Fitting a nanobody to a MobA/MobL domain

Oily side chains are easy to bury, but charged ones need water or a partner. This site on a MobA/MobL domain-containing protein from the Terrabacteria group presents both: strands and a helix rich in leucine and phenylalanine, interspersed with arginine and glutamate. A binder has to accommodate the whole mixture.

The target sequence: MALFHLSVTQTKRSAGQSAIASAAYRAGERLYSEYYGEYSDYTRKGGVICSDILLPSHAPPEYADRQTLWNAVEKAERGKNAQLAYSFDIALQNEFSLEENIALARRFLLENFVSRGMVVDFAVHQPDWEDGGIPNPHFHVLCPIRPHRAGR

The starting nanobody: EVQLVESGGGTVQPGGSLRLSCEVSGTIDIIYTMGWDRQAPGKQRELVATIILGFLTKYADSVKGRFAISRDKDKNTVYLEMNNLKPEDTAVYYCDVSQIRLDPIREERSWGQGTQVTVSS

A model of the two together, with the target as the first chain:
Amino acid sequence: MALFHLSVTQTKRSAGQSAIASAAYRAGERLYSEYYGEYSDYTRKGGVICSDILLPSHAPPEYADRQTLWNAVEKAERGKNAQLAYSFDIALQNEFSLEENIALARRFLLENFVSRGMVVDFAVHQPDWEDGGIPNPHFHVLCPIRPHRAGR
Amino acid sequence: EVQLVESGGGTVQPGGSLRLSCEVSGTIDIIYTMGWDRQAPGKQRELVATIILGFLTKYADSVKGRFAISRDKDKNTVYLEMNNLKPEDTAVYYCDVSQIRLDPIREERSWGQGTQVTVSS
């Protein structure tokens, strides 16, 4: 019946990928990359309902700012082969209101990611009718790799 | 590694009821879904019922209103209450878990060995 979609990928510098660009795209924002010296501007992207950064209690509070967070991640990774972030794409359900789906996403991320000390940058998307007029709400999650992979 | 142990299968007459249980143990990081698939002889495996993100429930159209999935929130145990059983519900029922593993980060799906449900007069 309904497809339960989970996709996991990595943002890798060796593939020419930018954590700032990835975060800007998912949030539908304009962010500046200090590493690349350029802006990524997705403010005209449709279908982005909301976005937020969830921080564990010990994280620097300035990481609640998306540009600050992802520039810090890119600055900490010096190598051309750096792996910068994990990306998750998780399907939500049409049976629920948009408000309910946002609460579901937030609860899931708090209970399963933030509780483990992970920093989470998420965005809830509800694309319009490009896919045959059936709503397909989902949420995207970016998590920095280095604190997790460094054995924090 | 994850271990899934199903129980509660058996033979019942049409209109009867059964309750399946699945206990999940072992290495578990972030559970994304828990639920039940089934496979009848000569047919493809199909989703029956699932709990998504800890508390959203979904059902196949063929069982909606007759089956109820639930979870013990203190354990990784999932249940399937099956009521008003029909001969077409005859199948092997598999417990199904999908999780996000964290080292390395990946999706991992696991199934149990299955429990037979037979609905016949």

All structures and binding outcomes here come from computation, with nothing measured. Numbering runs sequentially along each chain, without an antibody scheme. Mutations are always in the binder, and each design builds on the running best, initially the starting nanobody.

What is the expected affinity change for D29N+Y32W+T50N+F55L? Prediction: none to speak of. In CDR1, N29 loses a backbone hydrogen bond to target R116, while W32 gives up one to target H5 but reaches target F108. In CDR2, N50 leaves target F4, and L55 keeps the old helix contacts. The pose shifts, and the starting design stays.

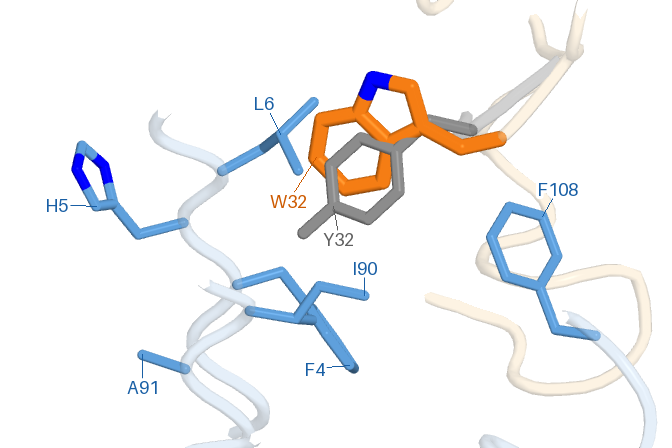
Y32W near target F4, L6 and F108, with the old side chain gray, the new one orange and target residues blue. These views use one predicted model apiece and draw its polar contacts as dashes; a bond that most other predictions lack is treated as absent in the text.

Does I100F+I105V tend to improve or spoil binding? Prediction: it tends to improve it. Both positions lie in CDR3. F100 keeps target L6 and F88 and trades F113 for V8 and I90, while V105 settles along target V8, T9, Q10 and Y86. A broad ring beside a smaller valine may fit these strands better. Binder D29 also gains a salt bridge to target R116. This becomes the running best.

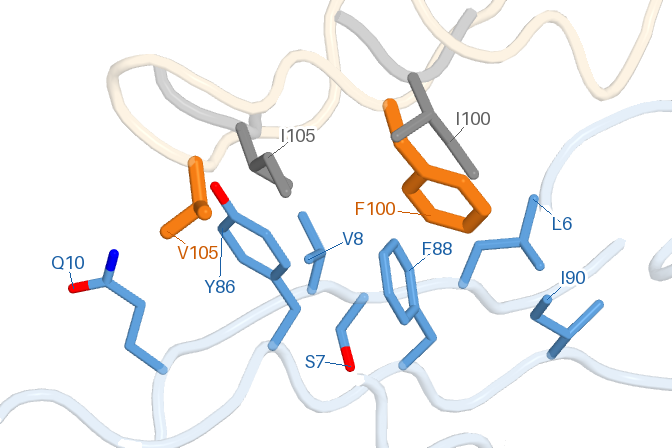
I100F+I105V with target L6, V8, Y86, F88 and I90.

Would Y32R+L53K+F55M+F100Y be a step backward? Prediction: yes, binding worsens sharply. No reliable pose emerges, so the new contacts are unknown. Y32 and CDR2's L53 had both touched target F108 and its oily neighbors, and placing positive charges there is a plausible cause.

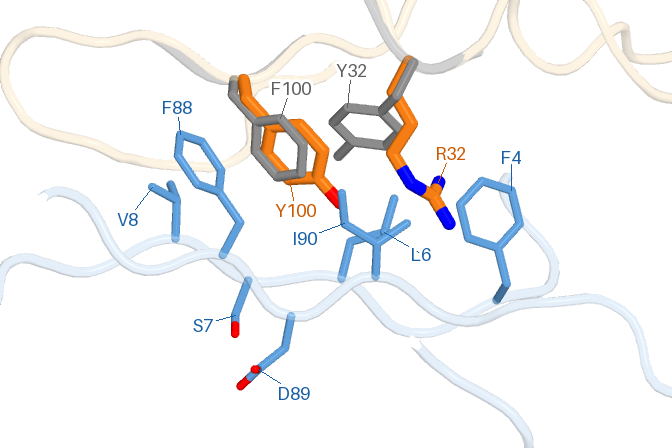
F100Y and Y32R laid onto the earlier pose, near target L6, F88 and I90.

Is binding enhanced by L56I+E107I? Prediction: no, essentially unaltered. I56 in CDR2 adds target L104 to its contacts with Q93 and F96. I107 in CDR3 picks up target L6 but loses the hydrogen bond to the V8 backbone. These effects may cancel, and neither mutation is kept.

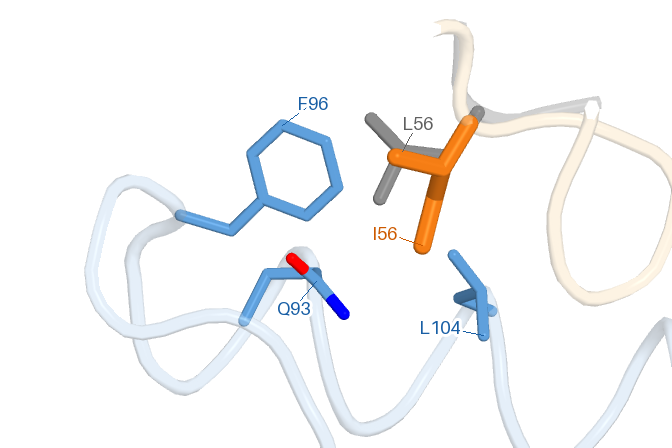
L56I beside target Q93, F96 and L104.

K58N+F100H+V105W+E107V: keep or toss? Prediction: toss, as binding worsens greatly. N58 in CDR2 forfeits a hydrogen bond to target Q93 and a salt bridge to E95. The more polar H100 leaves the strands for target F113, bulky W105 reaches target M118 and C143, and V107 loses its hydrogen bond. With the pose shifted too, the strand fit seems badly disturbed.

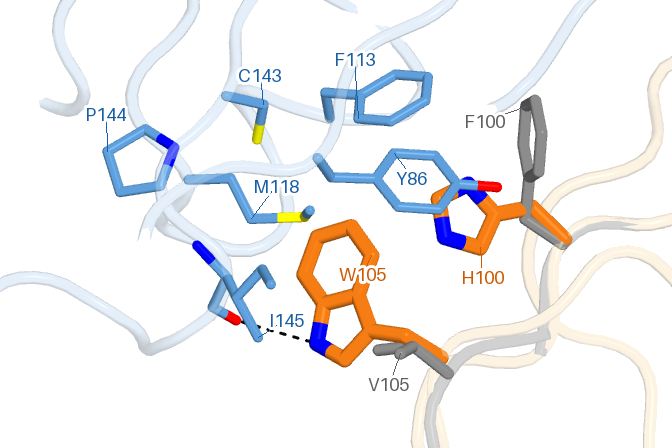
V105W and F100H near target Y86, F113 and M118, with the old binder laid onto the new pose.

Can F55R+L56I+F100L+V105I out-bind the running best? Prediction: no, it ties. R55 forms a salt bridge with target E111, though close to the like-charged R107, and I56 again reaches target L104. L100 loses target L6, V8 and I90, and I105 leaves V8 through Q10. CDR2 may be making up for CDR3, but nothing is carried forward.

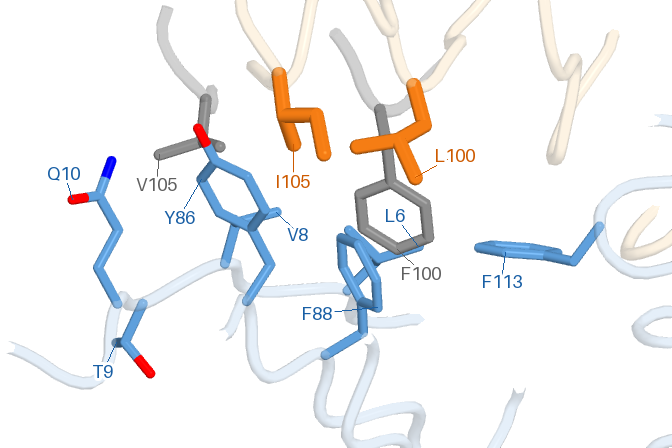
F100L+V105I with target L6, V8, Y86, F88 and F113.

How is affinity expected to change with D29E+R109Y? Prediction: a decrease. E29 retains the negative charge but only grazes target R116, losing both the salt bridge and the backbone hydrogen bond. Position 109 in CDR3 has little target contact either way, so the longer acid's poorer fit is the likelier cause.

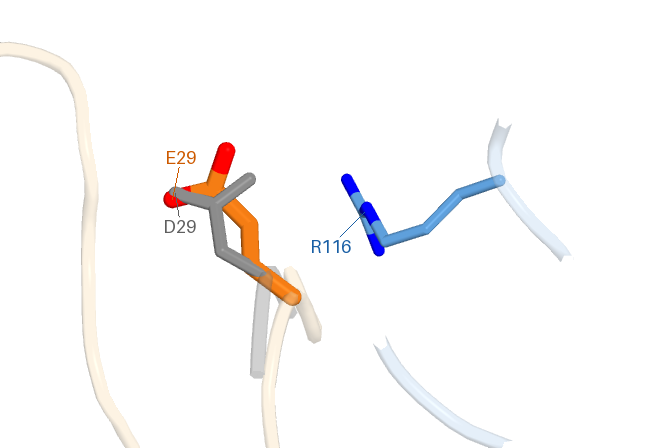
D29E next to target R116.

Does I52L+L56I+D96P+R109Q help or harm binding? Prediction: it helps. L52 in CDR2 still touches target F4, and I56 adds target L104, as it did in the earlier ties. P96 and Q109 make no lasting contact. Proline might stiffen the base of CDR3, but the contacts alone do not explain the gain. All four mutations join the running best.

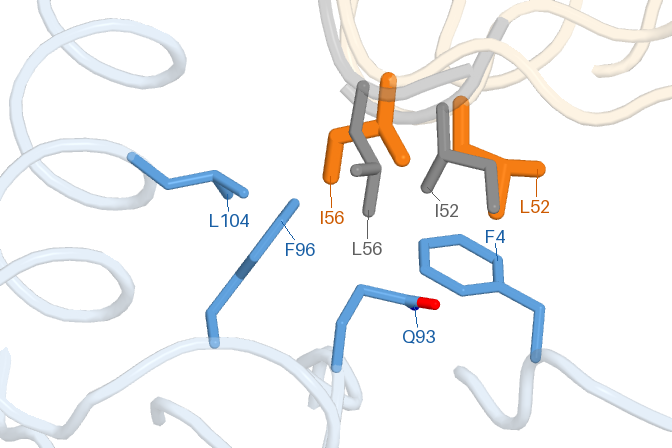
L56I and I52L with target F4, Q93, F96 and L104.

Would I30W+L52Y+F55V+V105S set this binder back? Prediction: yes, a long way. The variant has no dependable pose. I30 in CDR1 had nestled among target F88, F113 and M118, where tryptophan may be too large, and serine offers the strands less oily surface than V105 did. The blame cannot be assigned to any one mutation.

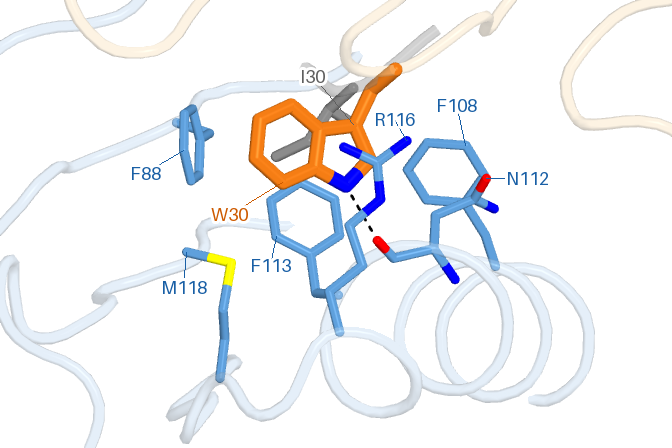
I30W with target F88, F108, F113 and M118.

Does Y32W+L53P+I56M+K58Y enhance binding? Prediction: no, it is diminished. W32 spreads across the target's hydrophobic face and hydrogen-bonds to its F4 backbone. However, P53 loses target F4 and I90, M56 leaves target Q93, and Y58 replaces lysine's polar bonds with packing. The pose shifts and binder F55 comes off the helix, so the extra packing apparently costs more than it brings.

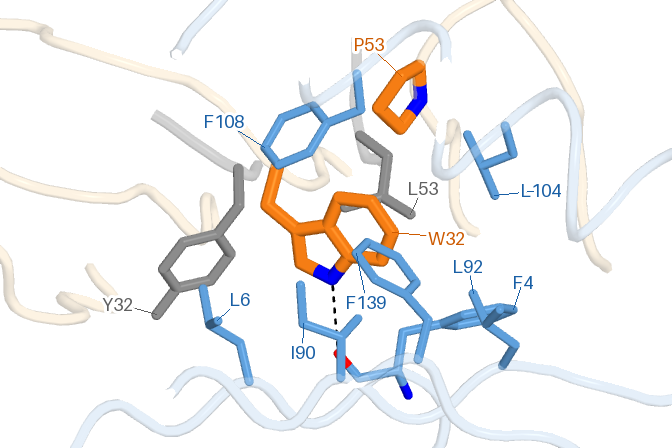
Y32W and L53P among target F4, L6, I90, L104 and F108.

Keep or toss T33S+L52I+F55R+E107I? Prediction: keep, as binding improves. R55 pairs with target E111 while its long chain lies against L104 and R107. I107 packs against target L6 and S7. S33 and the restored I52 have no stable contact, and binder K58 loses its bridge to target E95. F55R and E107I each appeared in a tie earlier, so any benefit may depend on context. This is the new running best.

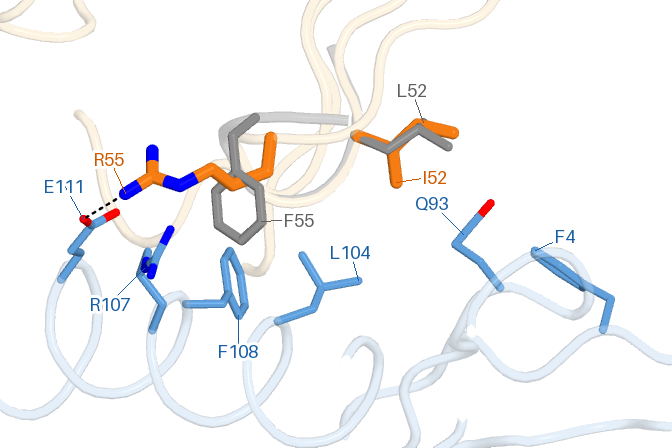
F55R and L52I with target F4, L104, R107 and E111.

Can Y32L+K58I+F100L+V105I beat the running best? Prediction: no, it falls far short. L32 still touches target L6, but I58 cannot hydrogen-bond to target Q93. L100 again lets go of target L6, V8 and I90, and I105 loses target T9 and Q10. That CDR3 pair once featured in a tie, so the other mutations probably contribute.

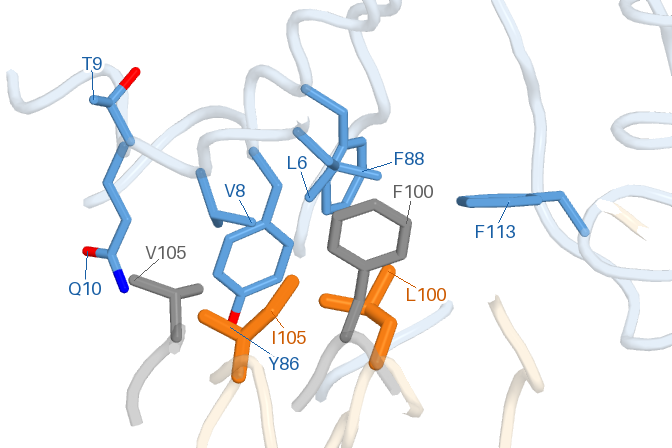
V105I and F100L with target V8, T9, Q10, F88 and F113.

What should I30L+I31F+L102F+R106D do to affinity? Prediction: a large decrease. L30 loses target F88 and R116, while F102 in CDR3 moves from target Y86 and F88 toward F113, R116 and M118. F31 and D106 make no stable contact. The pose shifts and binder D29 and K58 lose polar links, perhaps because the reshaped side chains seat the loops differently.

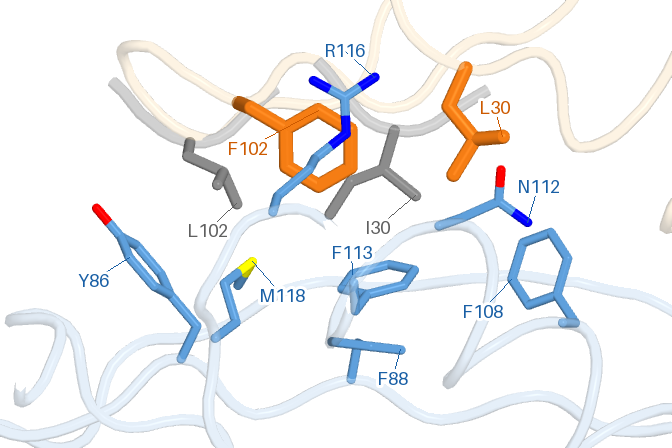
I30L and L102F near target Y86, F88, F113 and R116.

Is I31V+Y32L+F100I+R106K likely to improve or spoil binding? Prediction: it tends to spoil it. Positions 31 and 106 remain peripheral, and L32 adds target F4 and F108. I100 holds target L6 and F88 but misses V8 and I90, suggesting that it covers the strands less well than the ring. In the shifted pose, binder L102 also leaves target Y86 and F88.

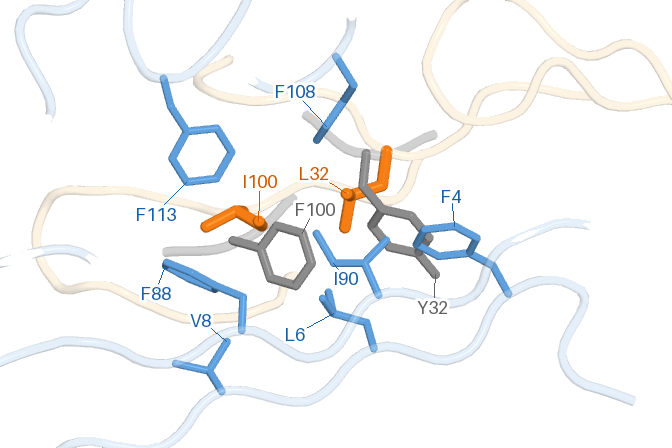
F100I and Y32L with target L6, V8, F88, I90 and F108.

Would Y32N+F100L be a step backward? Prediction: yes, a large one. N32 puts a small polar amide against oily target F4 and L6, and L100 contacts target F88 and F113 in place of the wider strand surface. Binder L102 loses its packing and D29 its salt bridge. Removing both rings probably undermines the hydrophobic center of the interface.

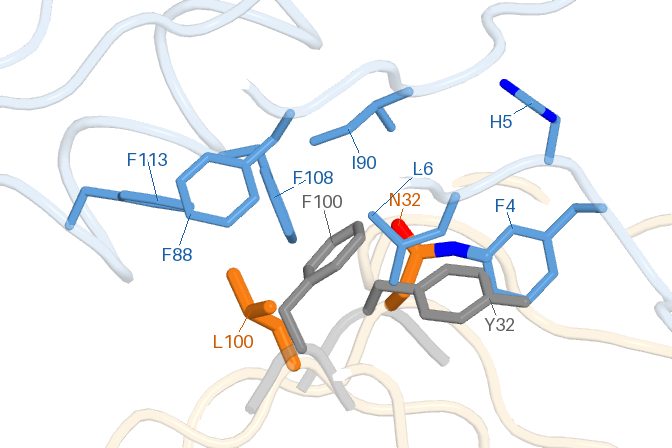
F100L and Y32N with target F4, L6, F88 and F113.

Is binding enhanced by I28D+I30F+L53F+R55E? Prediction: no, greatly diminished. D28 in CDR1 finds no partner, and E55 bridges to target R107 instead of E111. F30 and F53 touch more of the target, yet binder F100 loses target I90, and binder I56 and K58 lose target Q93. The added bulk may push neighbors out of place.

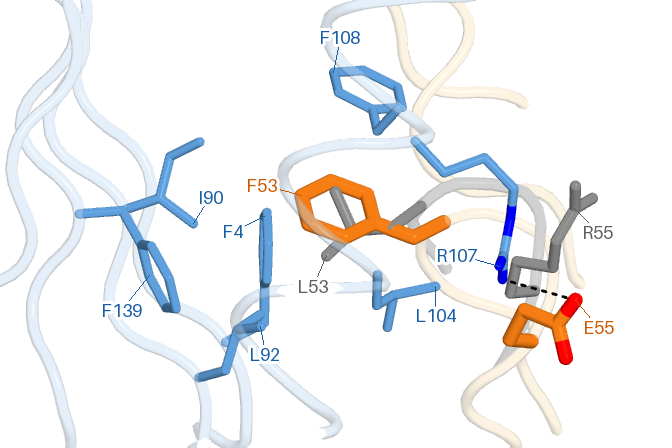
L53F and R55E with target I90, L104, R107 and F108.

The best design overall is the one made by T33S+L52I+F55R+E107I. It carries T33S, F55R, L56I, D96P, I100F, I105V, E107I and R109Q relative to the start, and is predicted to bind far better, with a confidently modelled interface.

The final sequence: EVQLVESGGGTVQPGGSLRLSCEVSGTIDIIYSMGWDRQAPGKQRELVATIILGRITKYADSVKGRFAISRDKDKNTVYLEMNNLKPEDTAVYYCPVSQFRLDPVRIEQSWGQGTQVTVSS

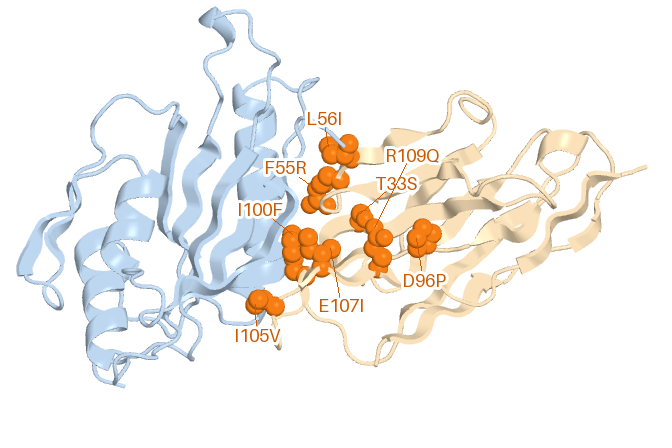
The final complex, with the target pale blue, the binder pale orange and side chains that differ from the start as orange spheres.

The predictions favor a closely fitted hydrophobic center. On the strands, that means phenylalanine at binder position 100 over target L6, V8, F88 and I90, supported by tyrosine at 32, leucine at 102, a small valine at 105 and isoleucine at 107. Along the helix, they favor medium aliphatic side chains: I30 at target F113, L53 at target L104 and F108, and I56 between target F96 and L104.

At the rim, they favor matched polar partners: D29 for target R116, R55 and framework K75 for target E111, and K58 for target Q93. They disfavor charged or small polar groups in the oily center, extra bulk at 30 or 105, and losing the phenylalanine at 100. Since the mutations came in groups, these preferences are inferences, best supported where a pattern recurs.